The target was a bacterial protein listed as "Cytoplasmic protein".

Target sequence: MVIGVLRVTLVLHDSHSLKDKRQVLKSVIEKLRNRFNVSVAETGSNDLWQRAEIGIAAVGNDKAFVNSVLDHVLNFIEGMHLAEVTDSNIELLNF

Starting minibinder: EEEEEEAREKFIRLLELMEAAKENGEVEISESSLRYLRDVAKENPDLYLVILEAFLRYFEALSSQ

This is the structural model for those sequences.
């Protein structure tokens, strides 16, 4: 069993309040949960208007599969064009 | 403070599930993976909860078939 952890840092250039940021993140998070079998939430920079850190976790039986899921998640986030991805990191946990 | 206590409780719950799965020979957790989880629990409780939620969903699905 493998757990993949994807950490993403986003910059929201059009956000001018915490309310603006929350609306964008809610949309991103809901779309991720609907499209992929993943757990997702904001995990950092909660008080910043134009920056967010999101954690995504996926579970599977195979490293290549879990890694592929998270790569697709990252591409999907970039394809929304709602925020700029400025950093990303994938960690694979073996169980 | 409330979030820290909640994360600690969920961490204990995760260990219980891992011990049960290990007894059945279904999981073999590495020392580096345990260290990563411990470090995340201390440094980023919100990320830890994301990881825990994914883990709990997986094992709940296995239990209910």
């Amino acid at each position: 069993m493998v757990i993949g952890v994807l950490r993403v840092t986003l910059v929201l250039h059009d956000s001018h309040s915490l309310k603006d940021k929350r609306q964008v993140l809610k949309s991103v998070i809901e779309k991720l949960r609907n499209r992929f079998n993943v757990s997702v939430a904001e995990t950092g920079s909660n008080d910043l208007w134009q920056r967010a850190e999101i954690g995504i976790a996926a579970v599977g039986n195979d490293k290549a599969f879990v890694n592929s899921v998270l790569d697709h998640v990252l591409n999907f986030i970039e394809g929304m064009h709602l925020a700029e991805v400025t950093d990303s990191n994938i960690e694979l946990l073996n169980f | 403070e409330e979030e820290e206590e909640e994360a600690r409780e969920k961490f204990i719950r995760l260990l219980e599930l891992m011990e049960a799965a290990k007894e059945n020979g279904e999981v073999e957790i590495s020392e580096s993976s345990l260290r990563y989880l411990r470090d995340v629990a201390k440094e980023n409780p919100d990320l830890y909860l994301v990881i825990l939620e994914a883990f709990l969903r997986y094992f709940e699905a296995l239990s209910s078939q």

All structures and binding effects here were computed, not measured.

The first trial was Arg57Asn, in the binder's third helix, where the arginine had grazed target Asn37, Val38 and Ser39. Predicted affinity stayed about level, so the starting design remained the parent. The asparagine only brushed Ser39, suggesting that the arginine's extra reach had contributed little.

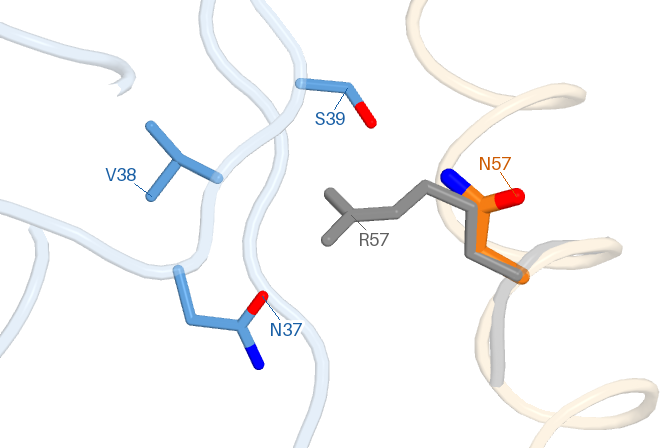
Arg57Asn beside target Asn37, Val38 and Ser39, with the old side chain gray, the new one orange and target residues blue. These views use one predicted model apiece and draw its polar contacts as dashes; the description keeps to bonds found in a majority of the models.

The second trial paired Arg57Asn with Ser32Asn, at a second-helix position without steady target contact. The pair was predicted to be tolerated, without gain, and was not kept. Binder Asn32 found no lasting partner, and Asn57 again just skimmed target Ser39.

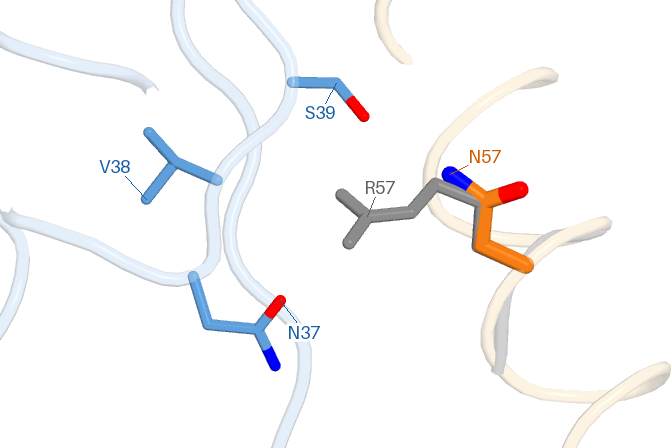
Arg57Asn near target Asn37, Val38 and Ser39.

Glu53Asp shortened a third-helix side chain that hydrogen-bonded to target Ser39. Computed binding hardly moved, and the parent stayed. The aspartate kept that bond and rested against the serine, so either acid seemed able to do the job.

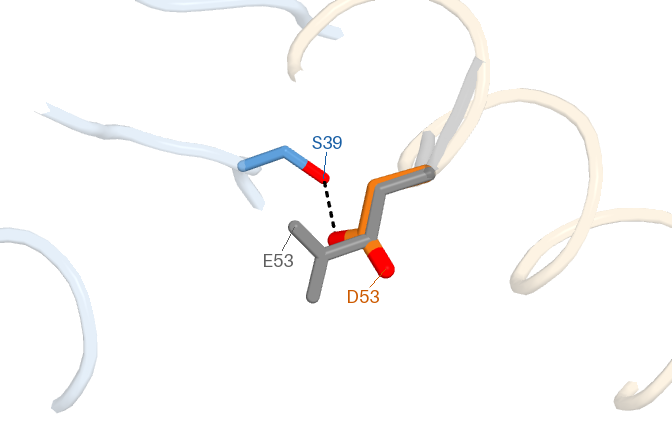
Glu53Asp next to target Ser39.

Ser32Asn was then tried alone, replacing the same unengaged serine. Predicted affinity was essentially unchanged, and the replacement was dropped. The asparagine also made no steady contact, which probably explained the indifference.

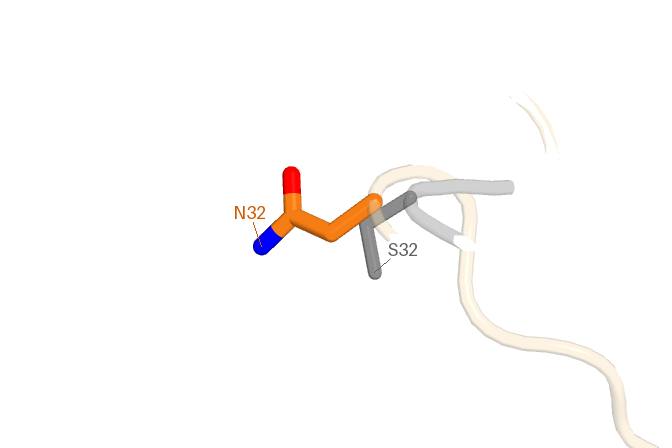
Ser32Asn, with no target residue near enough to show.

Ser30Glu replaced a second-helix serine in slight contact with target Asn94. It was predicted to be neutral and was not retained. The glutamate lay against Asn94 and formed a salt bridge with target Lys63. Exposed charge pairs often barely repay the cost of shedding water, as may have happened here.

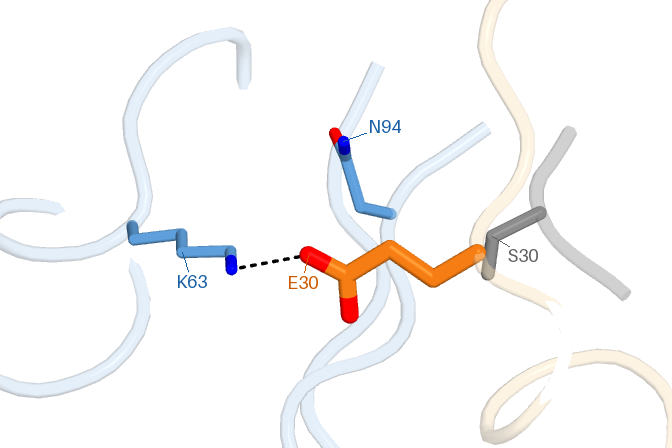
Ser30Glu with target Lys63 and Asn94.

Ile29Met changed the neighbouring binder residue, which leaned on target Phe95. Computed binding held steady, leaving the parent in place. Methionine met the same ring, apparently trading one hydrophobic contact for a comparable one.

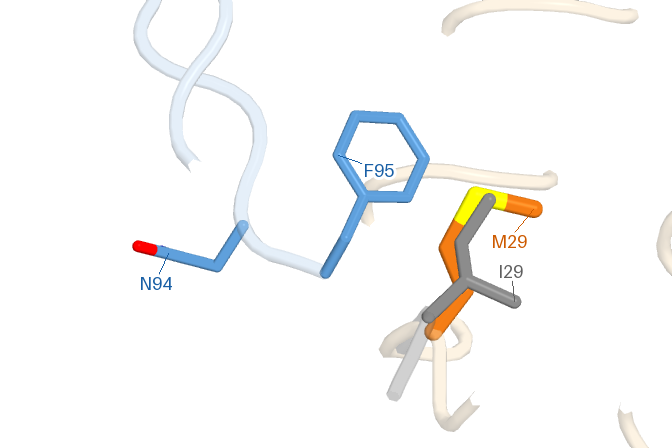
Ile29Met beside target Asn94 and Phe95.

Glu26Gly removed a second-helix side chain that had no consistent target partner. Predicted affinity rose, and this variant became the parent. Glycine made no steady contact either, while binder Glu53 went from hydrogen-bonding with target Ser39 to resting against it. The contacts did not explain the gain.

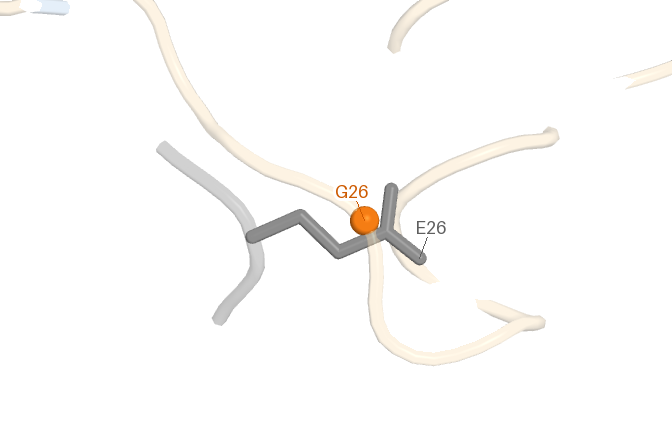
Glu26Gly, with no target residue within drawing distance.

Tyr36Ile replaced a second-helix tyrosine that, in the new parent, hydrogen-bonded to target Glu91 and lay against Leu93. It was predicted to weaken binding and was discarded. Isoleucine preserved the Leu93 contact but could not make the hydrogen bond, so the lost hydroxyl or broad ring probably mattered.

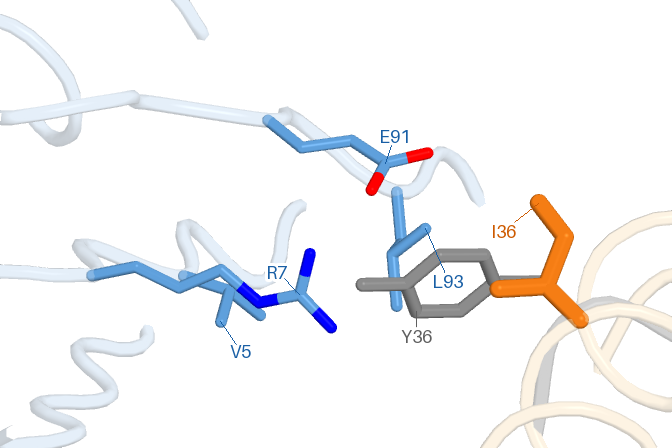
Tyr36Ile among target Val5, Arg7, Glu91 and Leu93.

Asn44Leu altered a binder loop residue that hydrogen-bonded to the backbone of target Thr43. Computed binding went down, and the parent was kept. Leucine merely grazed target Arg7. Its side chain cannot hydrogen-bond, and new packing elsewhere, on target Leu93 and Phe95, apparently did not compensate.

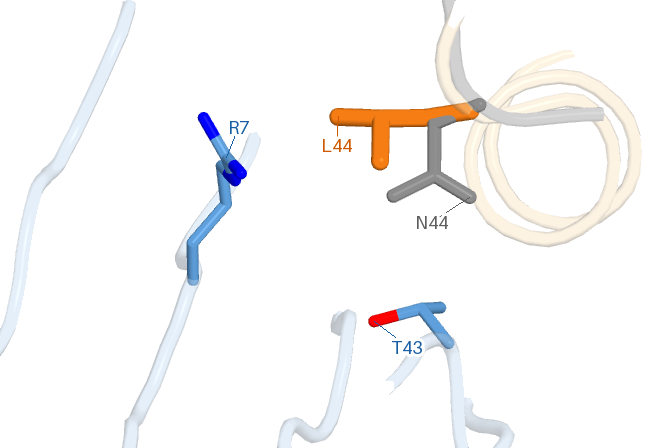
Asn44Leu near target Arg7 and Thr43.

The next trial combined Val27Ile and Tyr36Glu in the second helix. The valine had touched target Met1, and the tyrosine Glu91 and Leu93. Predicted affinity fell, and neither was kept. Binder Ile27 scarcely reached Met1, while Glu36 skimmed target Asn94 and Phe95 in a rearranged interface. Losing the tyrosine was a plausible cause, given Tyr36Ile, but the two effects were not separated.

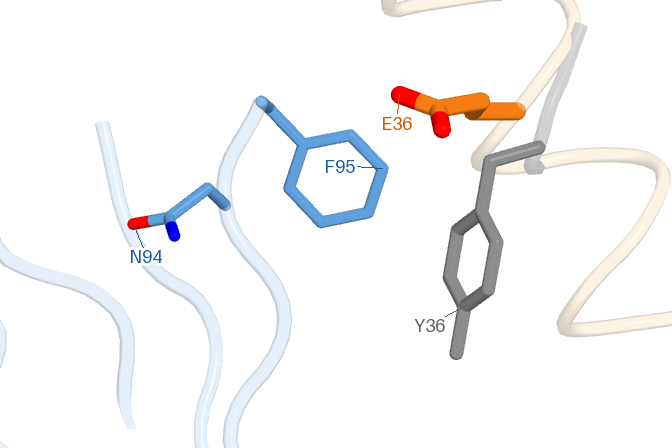
Tyr36Glu near target Asn94 and Phe95, with the parent overlaid on the variant's placement.

Arg57Pro replaced an arginine that by now hydrogen-bonded to target Asn37. It was predicted to be damaging and was rejected. Proline had no stable contact, and binder Phe59 lost its packing on target Met1. Since asparagine had been tolerated here, proline's tendency to distort helices was a likelier cause than the missing arginine.

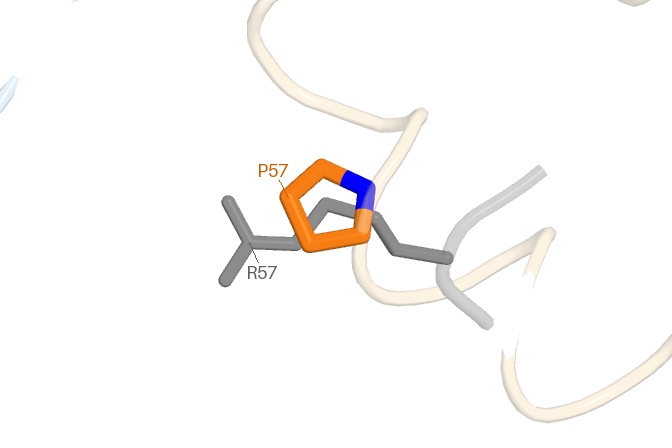
Arg57Pro, with the parent superimposed on the variant and no target residue close enough to draw.

Ile29Met and Glu53Asp then returned together, at positions resting on target Phe95 and Ser39 respectively. The pair was predicted to strengthen binding and joined Gly26 in the parent. Binder Met29 stayed on Phe95, Asp53 only brushed Ser39, and binder Tyr58 gained a hydrogen bond to target Asn61. Each replacement had been neutral alone, before Glu26Gly, so neither could take the credit. A subtle reseating of the binder may have helped.

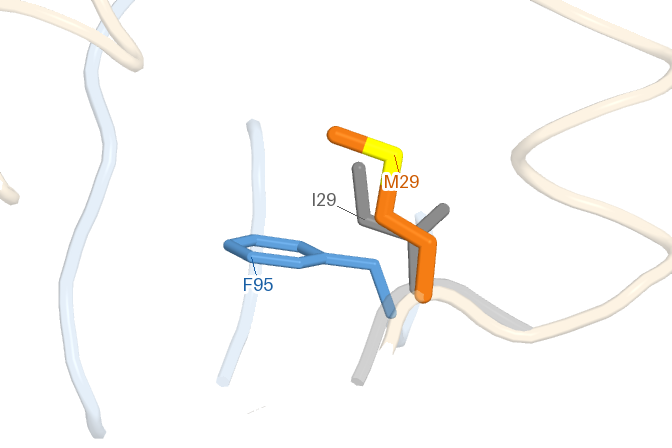
Ile29Met against target Phe95.

Asn44Tyr and Leu47Arg changed the loop residue bonded to target Thr43 and a third-helix leucine nestled against target Val5, Arg7 and Thr43. Predicted affinity fell sharply, and the parent stood. No reliable bound arrangement emerged, so new contacts could not be assigned. A lost backbone bond or a positive charge beside Arg7 could have contributed.

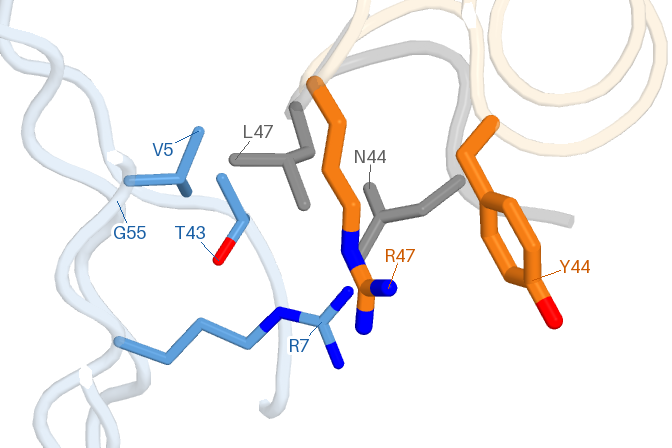
Leu47Arg and Asn44Tyr with target Val5, Arg7, Thr43 and Gly55.

Val50Trp enlarged a third-helix residue seated on target Ser39, Val40, Ala41 and Ile56, with its backbone hydrogen-bonded to Ser39. Computed binding dropped steeply, and valine was retained. The variant could not be placed on the target with confidence. Tryptophan was probably too bulky where the helix lay so close to the target's strands.

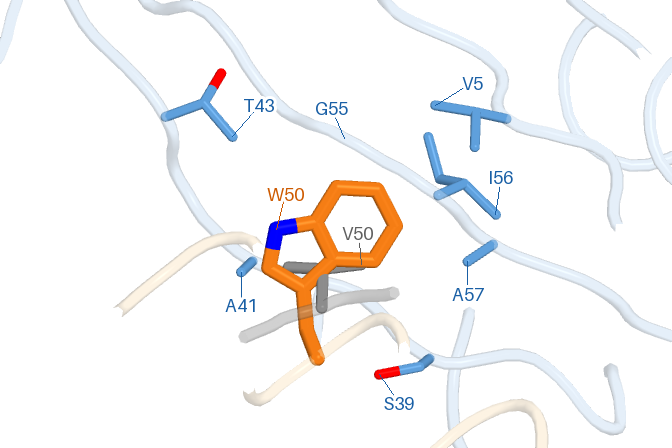
Val50Trp amid target residues including Ser39, Ala41 and Ile56.

Ile51Phe and Phe55Tyr came together in the same helix. The isoleucine had contacted target Ile3 and Val5, and the phenylalanine target Ile3, Val59 and Phe95. The pair was predicted to be severely damaging and was set aside. The modelled complex was too uncertain to read contacts from. Crowding at position 51 or a hydroxyl buried in this hydrophobic patch might have been responsible.

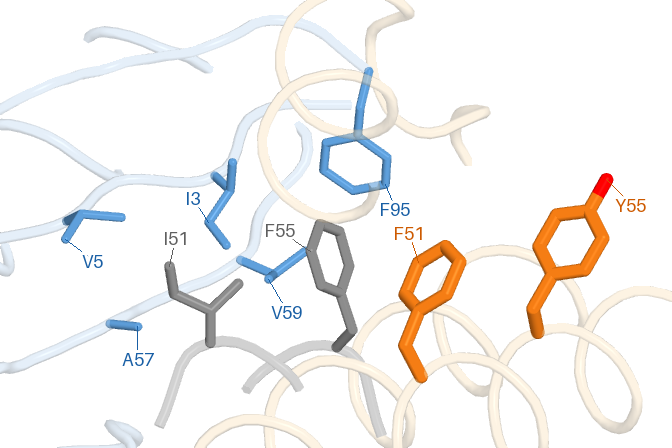
Phe55Tyr and Ile51Phe overlaid on the parent's placement, with target Ile3, Val5, Ala57, Val59 and Phe95.

Ala54Leu was combined with Arg57Asn. The third-helix alanine had sat against target Ala57, while the arginine bonded to target Asn37. Predicted affinity fell a long way, and both were dropped. Leucine touched target Ile3, Ser39, Ala57, Ala58 and Val59, but the asparagine had no steady partner, and the second helix lost contacts with target Met1, Glu91 and Phe95. As Arg57Asn had been neutral in the starting design, the likelier explanation was that leucine wedged the binder out of position.

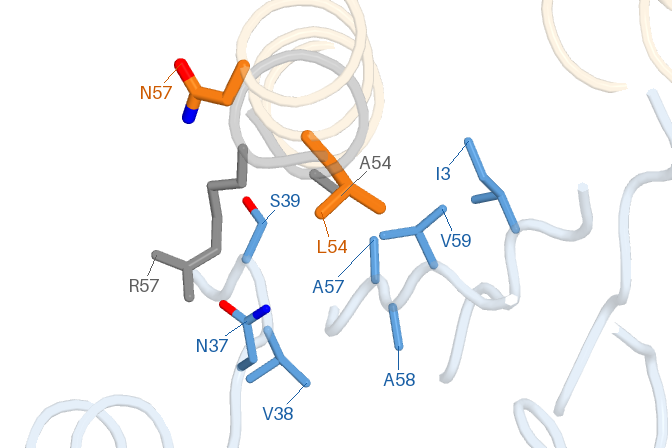
Ala54Leu and Arg57Asn with target residues including Ile3, Asn37, Ser39, Ala57 and Val59.

Arg57Lys exchanged that same Asn37-bonded arginine for another basic residue. It was predicted to be tolerated but no improvement, so arginine stayed. Lysine hydrogen-bonded to the backbone of target Val38 instead, suggesting that one polar contact could substitute for another.

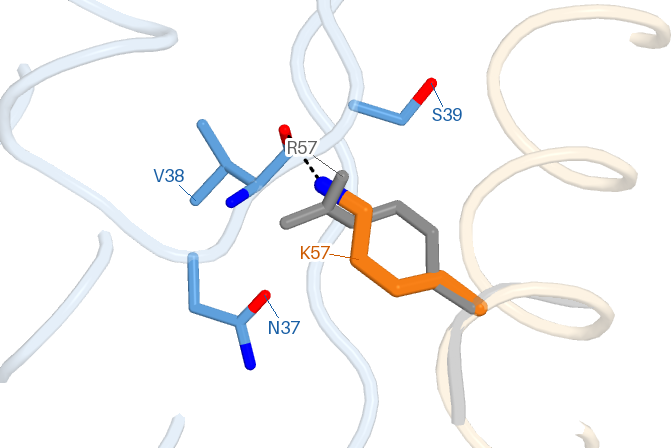
Arg57Lys beside target Asn37, Val38 and Ser39.

Ser33Ile replaced a second-helix serine that hydrogen-bonded to the backbone of target Asn94 and touched Phe95. Computed binding went up, and the replacement was kept. Isoleucine packed against both target Met1 and Phe95, while binder Val27 lost its contact with Met1. Covering these nonpolar side chains apparently outweighed the lost hydrogen bond.

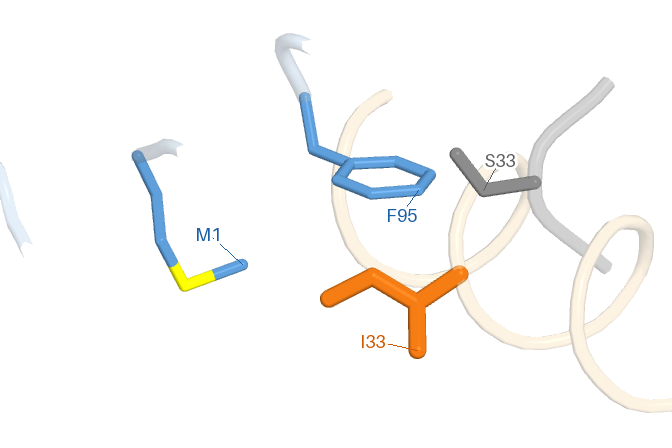
Ser33Ile with target Met1 and Phe95, the parent overlaid on the variant's placement.

That variant was the best overall, carrying Glu26Gly, Ile29Met, Ser33Ile and Glu53Asp, with predicted binding far stronger than at the start.

Final sequence: EEEEEEAREKFIRLLELMEAAKENGGVEMSESILRYLRDVAKENPDLYLVILDAFLRYFEALSSQ

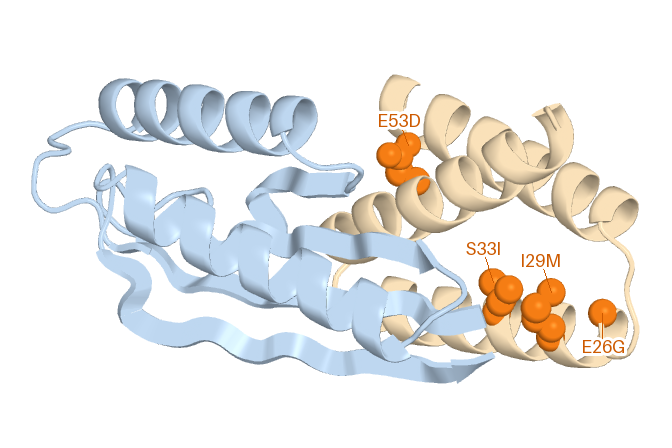
The final complex, with the target pale blue, the binder pale orange and side chains that differ from the start as orange spheres.

Overall, the predictions favored a helix lying snugly across the target's strands. That meant compact side chains at binder Val50, over target Ser39 to Ala41 and Ile56, and at binder Ala54, opposite target Ala57. Hydrophobic binder Ile51 and Phe55 together covered target Met1, Ile3, Val5, Val59 and Phe95. Binder Tyr58 and Phe59 added aromatic packing on Met1, though neither was varied.

On the second helix, the predictions favored nonpolar residues at 29 and 33 against target Met1 and Phe95, and tyrosine at 36, which ended up on target Ile3, Leu93 and Phe95. They also favored binder Asn44 for its bond to the Thr43 backbone, and Gly26 for unclear reasons. Binder positions 30, 32, 53 and 57 accepted other polar residues.

Predicted affinity suffered with proline at 57 and whenever Tyr36 or Asn44 was lost. The largest predicted losses came in variants that put bigger side chains at binder 47, 50, 51, 54 or 55, although only Val50Trp was tested alone.